The target is a glycosyltransferase family 2 protein from Rhodobacterales.

Target sequence: MPTVHILMGTHNGAPHLGAQLQSFVDQTHDAWTLWVSDDGSADATRDQINRFGAAHPGRLGALQDGPGQGIAGNFLSLLMREELAGCWVAFSDQDDVWLPHKLARAVERLSALPDQRGIYASRTIHTDESLTPLGESKVHQRPFGFGNALVQNVLAGNTIVMPPETTDLVRRSASAALSAGVPFQDWWVYLVCAGADVPVIYDREPSMYYRQHRTNALGAASARRLDRFAKLRSRVYARWFSINLAALDQSRALLTPAAEGLLDRVTEWRSRPRLWRRSPSQLGLYRQTAGGDEVLR

Starting minibinder: MEDKYEIFERRFKEKLRENGFDIDEQISEMFESGAELVVDLYKELKEELLEEGEFIKASLDLFFEEVIEDLFEDWWLSR

Computed backbone of the complex, before any changes:
């Protein structure tokens, strides 16, 4: 039974951290160690983590200060720790609740693969702040792959579990990703895995309750909010896309020849004025929802 | 069987199409000039689905945000 190293980023997590920590204790796979990177919490977060470590000897590997580079920087800095080389790794947020079989199920699914070469992710049960279920996350309909990863972040980071070879692959990319300022660690993990042709083991059985916060901007929709969403997201997505391409360019040694070829074509495609660009689908870029809905109907 | 998100997504896309937003041809117009109509159509659908008794308000608001995000990403990629 392998030890799974749980990497958790925190920032002012005190309201829900207790439930998250208890859900680690409740795992049927009880071989785990917690590693925490705290991004300048001003509430009781650090005290709760230290009390957890005292109450569960040997379960807290470290509580470190984060690098001040946001949520992705927290997770990447933990992943770069030498203690995690060749380890099973799971990512955790501070404010969810893992189902009791999450780690056991992930380890079982990955251990069934030849050479344990893969990455696990699953559906989630969306809840409100009080853990009332709102619905399950959508099912992805199309293959996971580099053409999808370049344009879409589809693996919920709080469900990701990586076996040792996948951990080491992503670790080799982590310094470049941190330096480039990649916006999301889960997106980056998907990009690297897909680019190295590491299969995604996507579990349709939800592994956790994923808490939704009351600040969802479009829930009380107005035309002004929708218009602002589109304008802001267009600039943000262009920036995220650029950062990811730059980080991938620094990680070309990790990519298959096919993935590197696609990266070349996308980079050249993006360099053209908008009116001169061919359809993204002609490059091999695709989203999970387009075409998948049509095939099912 | 469709799950609740799939039912919402289908019904919302039908409302968009009936009102001139065919996703394949006119998605740009939805995000560039159609925000008021899109919001009004969501509010109409929300009331219909709440009356049918199969959904709660928080679920519908979440589903709307997810559908809008997907449509935006399709639009952004097609630009």
């Amino acid at each position: 039974m392998p030890t799974v190293h749980i990497l958790m980023g925190t920032h002012n997590g005190a309201p829900h951290l207790g439930a998250q920590l208890q859900s680690f204790v409740d795992q049927t796979h009880d071989a785990w160690t917690l590693w925490v990177s705290d991004d300048g919490s001003a509430d009781a977060t650090r005290d709760q983590i230290n009390r957890f470590g005292a109450a569960h000897p040997g379960r807290l590997g470290a509580l470190q200060d984060g690098p001040g580079q946001g949520i992705a920087g927290n997770f990447l800095s933990l992943l770069m720790r030498e203690e995690l080389a060749g380890c099973w790794v799971a990512f955790s947020d501070q404010d969810d609740v893992w189902l009791p079989h999450k780690l056991a199920r992930a380890v079982e699914r990955l251990s069934a693969l030849p050479d344990q070469r893969g990455i696990y992710a699953s559906r989630t049960i969306h809840t409100d702040e009080s853990l009332t279920p709102l619905g399950e996350s959508k099912v992805h309909q199309r293959p996971f792959g580099f053409g999808n990863a370049l344009v879409q972040n589809v693996l919920a980071g709080n469900t990701i579990v990586m076996p040792p070879e996948t951990t080491d692959l992503v670790r080799r990319s982590a310094s470049a990703a941190l330096s480039a300022g990649v916006p999301f660690q889960d997106w980056w993990v998907y990009l690297v895995c897909a680019g190295a042709d590491v299969p995604v083991i996507y579990d349709r059985e939800p592994s956790m309750y994923y808490r939704q916060h009351r600040t969802n901007a479009l829930g009380a929709a107005s035309a002004r909010r929708l218009d602002r969403f589109a304008k802001l997201r267009s600039r943000v997505y262009a920036r995220w896309f650029s950062i990811n391409l730059a980080a991938l360019d620094q990680s070309r040694a990790l990519l298959t020849p096919a993935a590197e070829g696609l990266l070349d074509r996308v980079t050249e495609w993006r360099s053209r004025p908008r009116l001169w660009r061919r359809s993204p689908s002609q490059l091999g870029l695709y989203r999970q929802t387009a075409g998948g809905d049509e095939v099912l109907r | 069987m469709e799950d609740k998100y799939e039912i919402f997504e289908r019904r919302f896309k039908e409302k968009l199409r009936e009102n001139g937003f065919d996703i394949d041809e006119q998605i740009s117009e939805m995000f560039e000039s159609g925000a008021e109509l899109v919001v009004d159509l969501y509010k109409e659908l929300k009331e219909e689905l709440l009356e049918e008794g199969e959904f709660i308000k928080a679920s519908l608001d979440l589903f709307f945000e997810e559908v809008i995000e997907d449509l935006f990403e399709d639009w952004w990629l097609s630009r």

All structures and outcomes here are computed predictions, untested at the bench.

The first mutant changes binder Glu65 to Asp and Arg79 to Gln, and its affinity is estimated to be higher than the starting design's. In helix 4, the shorter Asp65 still reaches target Leu218 and Gly219 but lets go of Asn216. At the binder's tip, Gln79 gives up hydrogen bonds to target Ser234 and Arg274. These losses don't explain the gain, but the mutant becomes the current lead.

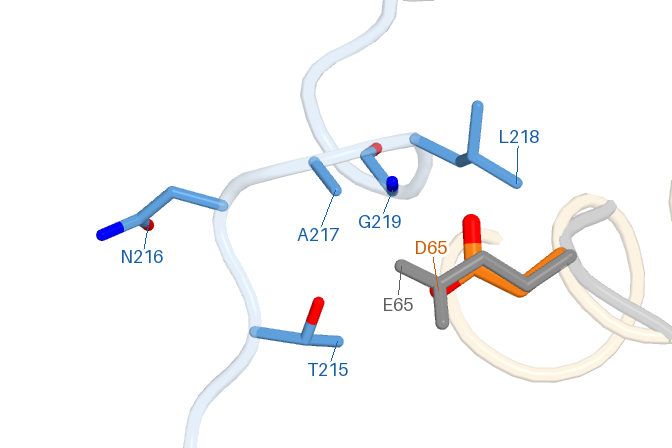
Binder Glu65 to Asp, old side chain gray and new orange, with target Asn216, Leu218 and Gly219 in blue. Throughout, dashed lines are the polar contacts of just the one model drawn; the text counts only contacts that most of the models share.

With Lys57 to Asp and Glu66 to Gln, predicted affinity seems about the same as the current lead's. Binder position 57 has no lasting contact with either charge, and Gln66 hydrogen-bonds to target His126 just as the glutamate does. Neither mutation is kept.

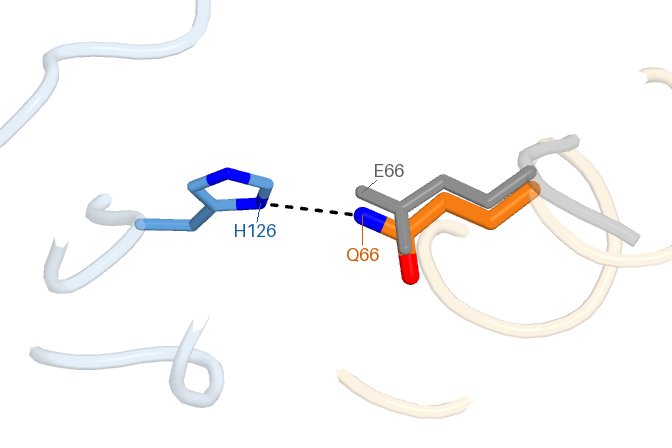
Binder Glu66 to Gln beside target His126.

Next to the current lead, the mutant with Gly34 to Ala and Glu73 to Gln is predicted to bind far worse. Binder Gly34, in helix 3, has no regular partner, while Glu73 forms a salt bridge with target Arg287 that a neutral amide cannot. The mutant can't be placed reliably on the target, which leaves the cause open, and it is dropped.

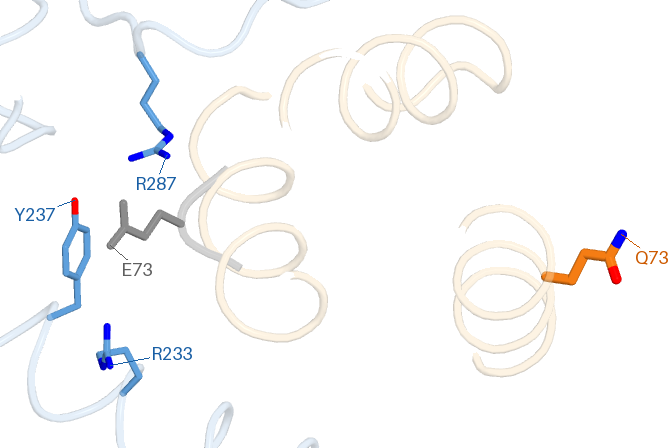
Binder Glu73 to Gln, overlaid on the lead's pose, near target Arg233, Tyr237 and Arg287.

Asp3 to Thr gives an estimated affinity above the current lead's. This binder loop residue trades a salt bridge with target Arg123 for a glancing touch. Farther off, binder Glu69, Phe72 and Gln's acidic counterpart Glu73 gain contacts with target Tyr237, while contacts with target Gly219 fade. The benefit may therefore be indirect, coming from how helix 4 settles. Thr3 is carried forward.

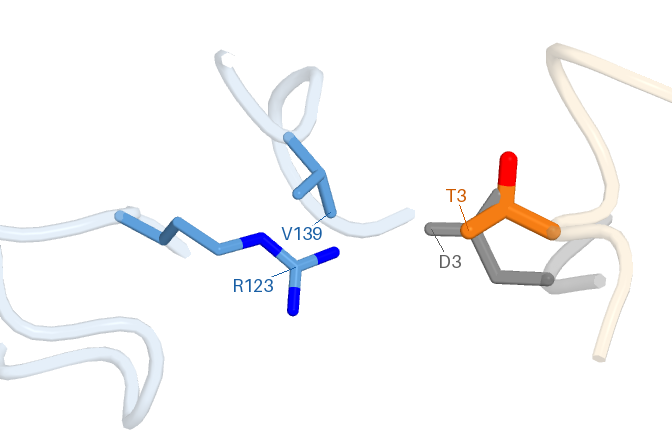
Binder Asp3 to Thr with target Arg123 and Val139.

Ala35 to Gly with Glu73 to Gln appears to raise the computed affinity. Gly35, in helix 3, now grazes target Leu226. Gln73 still lies against target Tyr237 and Arg287, losing its hydrogen bond to the tyrosine but forming one to the arginine in place of the salt bridge. Both join the lead. Since Gln73 is tolerated here, Ala34 becomes the likelier culprit in the earlier pair.

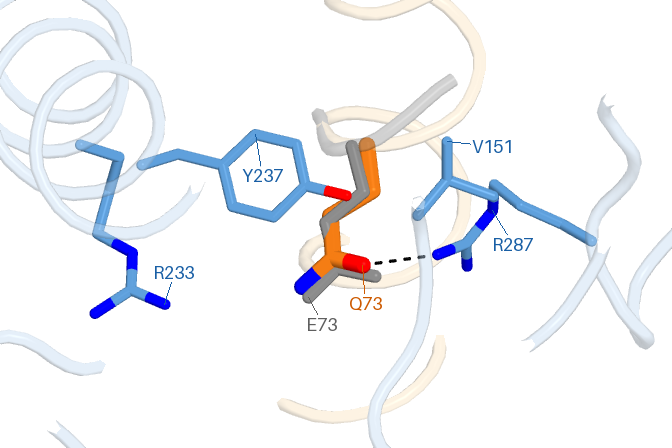
Binder Glu73 to Gln among target Val151, Arg233, Tyr237 and Arg287.

Against the current lead, Gly34 to Trp plus Asp70 to Trp is modelled as binding far worse, with no trustworthy placement. In the lead, Gly34 now makes a backbone hydrogen bond with target Leu226, and Asp70 pairs with target Lys138 and Arg287. Bulky indoles could plausibly crowd the first site and would remove the charge at the second. Both are discarded.

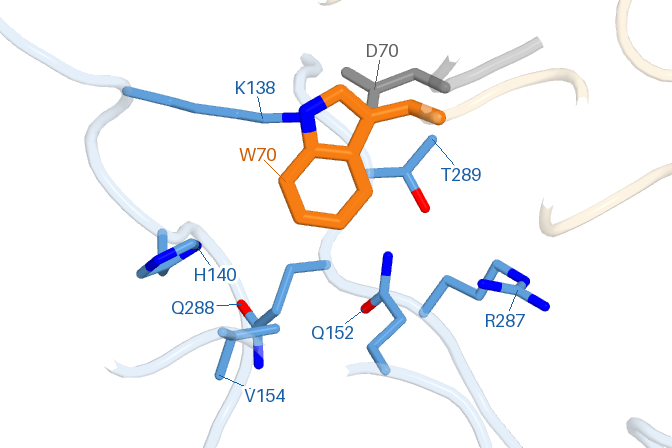
Binder Asp70 to Trp near target Lys138, Arg287 and Thr289.

For Val39 to Trp with Ala58 to Tyr, affinity is estimated to be lower than the current lead's. Binder position 39 leaves target Leu226 for Ala221 and Arg224. Tyr58 spreads across target Asp128, Leu134, Gln212 and Arg214, where alanine only brushes Leu134. Covering these mostly polar residues may not repay the lost hydrophobic contact, and the lead stands.

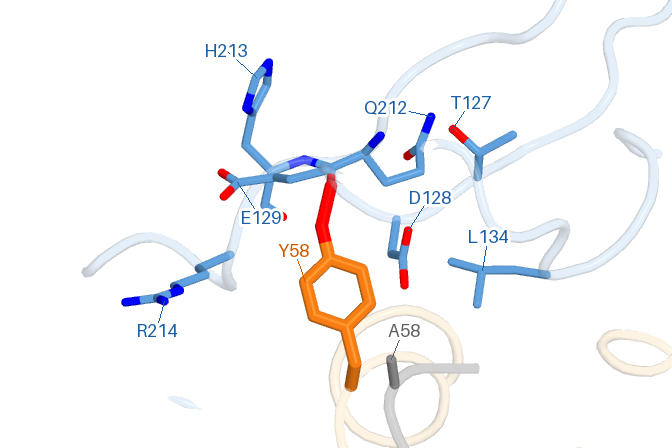
Binder Ala58 to Tyr with target Asp128, Leu134, Gln212 and Arg214.

Combining Glu32 to Gln, Leu62 to Gly and Asp74 to Gly seemingly lifts predicted affinity. Binder loop position 32 stays at the edge of target Asp227. In helix 4, Gly62 gives up packing against target His126 and Leu134, and Gly74 loses a salt bridge to target Arg287. Meanwhile binder Asp70 gains a hydrogen bond to target Thr289, and binder Trp76 reaches target Arg270. Perhaps trimming side chains lets the helix seat better. This is the new lead.

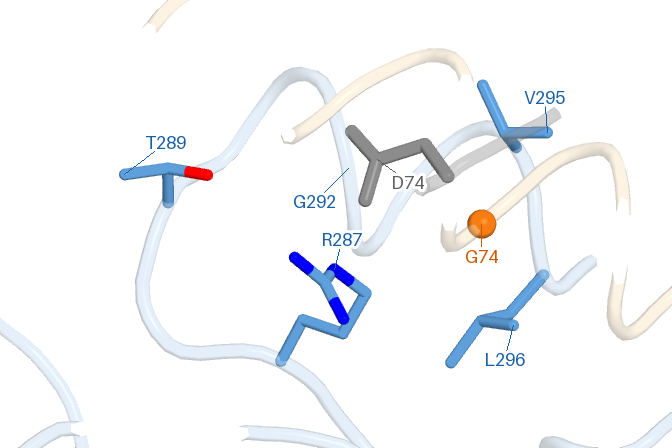
Binder Asp74 to Gly facing target Arg287, Gly292, Val295 and Leu296.

Next to that lead, the mutant with Gly62 to Leu and Gly74 to Asp is expected to bind worse. The old packing and salt bridge return, but the new contacts with target Thr289 from Asp70 and Arg270 from Trp76 disappear. Because Gln32 stays, this reversal points to one or both glycines as helpful, and they remain.

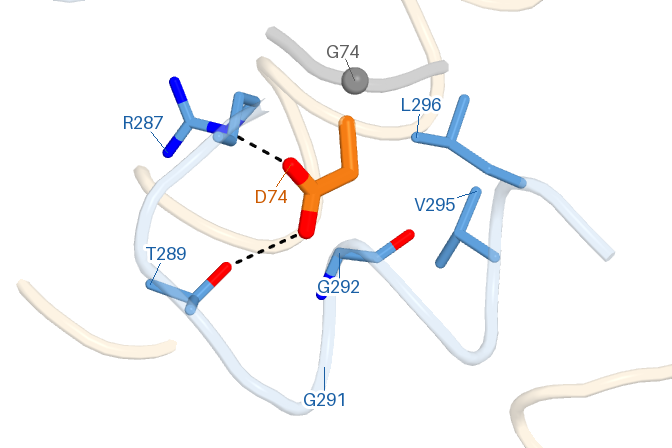
Binder Gly74 to Asp near target Arg287, Thr289 and Gly292.

Ala58 to Ile with Gln79 to Pro has an estimated affinity far below the current lead's. Ala58 has no persistent contact in the lead, while Gln79 hydrogen-bonds to target Arg274. Branched isoleucine suits a helix less well than alanine, and proline lacks a polar side chain, but with no dependable model of the complex these explanations are guesses. Neither is adopted.

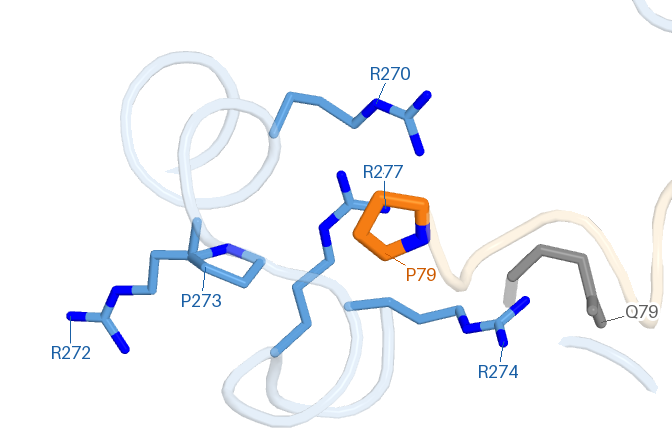
Binder Gln79 to Pro, overlaid on the lead's pose, near target Arg270, Arg274 and Arg277.

With Ser28 to Asp and Gln32 to Gly, computed affinity looks higher than the current lead's. Position 28, in helix 2, stays off the target, and position 32 still only skims target Asp227. Elsewhere, binder Glu9 gains a hydrogen bond to the backbone of target Gly291, and binder Lys13 a salt bridge with target Glu294, as some contact with target Leu226 goes. A more flexible loop might help helix 1 engage. Both mutations are kept.

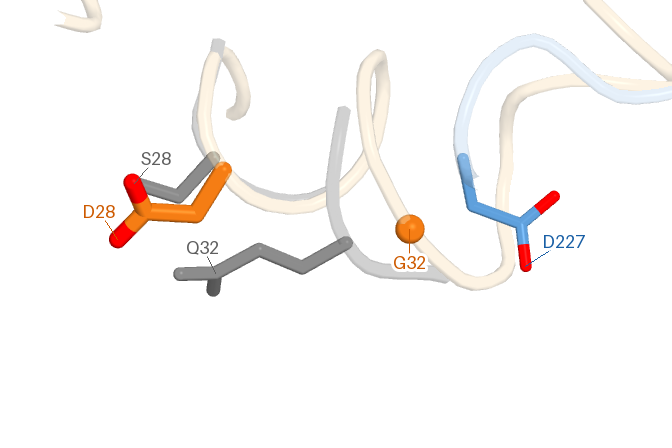
Binder Ser28 to Asp and Gln32 to Gly, with target Asp227.

Compared with the current lead, Ala58 to Met plus Glu66 to Gln is predicted to bind worse. Met58 rests against target Asp128, an unpromising partner for a greasy side chain. Glu66 now forms a salt bridge with target Lys138, which Gln66 loses, so a mutation that looked harmless earlier may carry a cost here. The lead is unchanged.

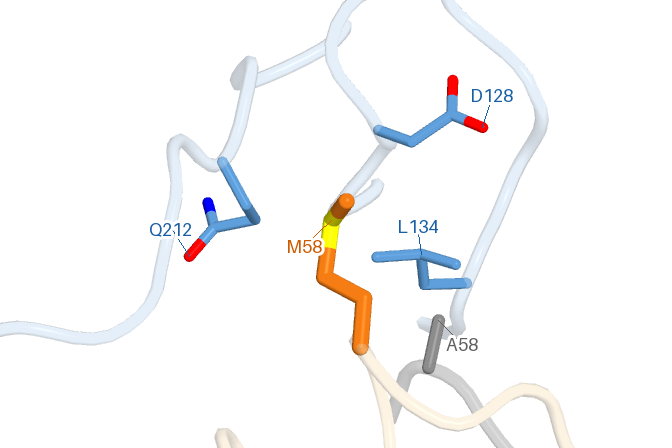
Binder Ala58 to Met with target Asp128, Leu134 and Gln212.

Ala58 to Met paired with Gly74 to Asp is also estimated to have lower affinity than the current lead. Met58 meets target Asp128 and Gln212, and Asp74 pairs with target Arg287. But the binder shifts, and helices 1 and 2 lose contacts with target Gly291, Glu294 and Val295, which may outweigh the added salt bridge. The mutant is set aside.

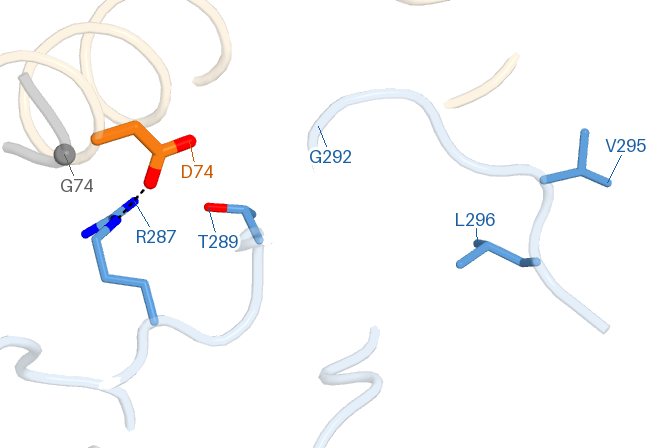
Binder Gly74 to Asp beside target Arg287, Gly292 and Val295.

Glu9 to Ala with Gly74 to Asp appears to bring predicted affinity far below the current lead's. Ala9 touches target Leu296 but cannot keep glutamate's hydrogen bond to Gly291. Asp74 again finds target Arg287, and again the binder moves, separating its Ile27 from target Val295 and its Glu66 from target Lys138. Either mutation could contribute, and neither is kept.

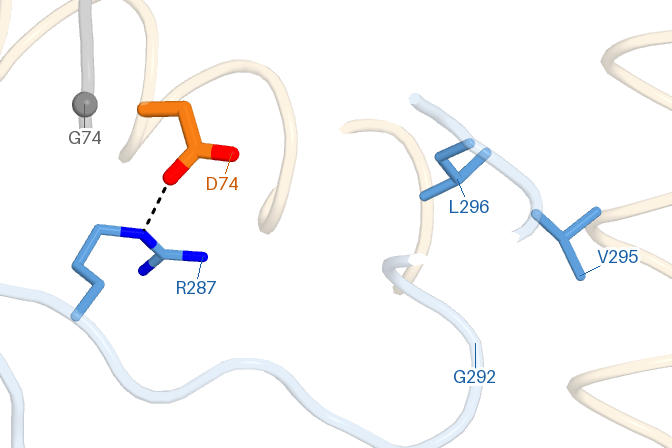
Binder Gly74 to Asp with target Arg287, Val295 and Leu296.

The best design overall is the lead that gained Asp28 and Gly32, and it is predicted to bind far better than the start. It also carries Thr3, Gly35, Gly62, Asp65, Gln73, Gly74 and Gln79.

Final sequence: METKYEIFERRFKEKLRENGFDIDEQIDEMFGSGGELVVDLYKELKEELLEEGEFIKASLDGFFDEVIEDLFQGWWLSQ

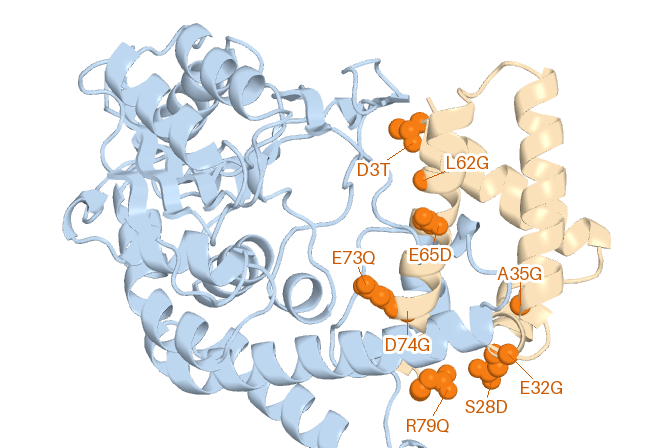
The final complex, target pale blue and binder pale orange, with side chains that differ from the start as orange spheres.

The predictions favor an interface carried by binder helix 4. Aromatic Phe72 and Trp76 cover the target surface from Phe229 to Phe241, while aliphatic Ile68, with Val38 and Val39 from helix 3, holds target Leu226. Acids at binder positions 66, 69 and 70 meet target Lys138, Arg233 and Arg287, and a neutral amide suffices at 73. From helix 1, Glu9 and Lys13 add polar links to target Gly291 and Glu294. Many of these roles rest on modelled contacts alone.

Around that core, the predictions favor small binder residues: glycine at 34, 62 and 74, and alanine at 58. Every mutant that enlarges one of them fares worse, though always alongside another mutation. Bulk at those positions looks best avoided, even when it offers extra packing or another salt bridge.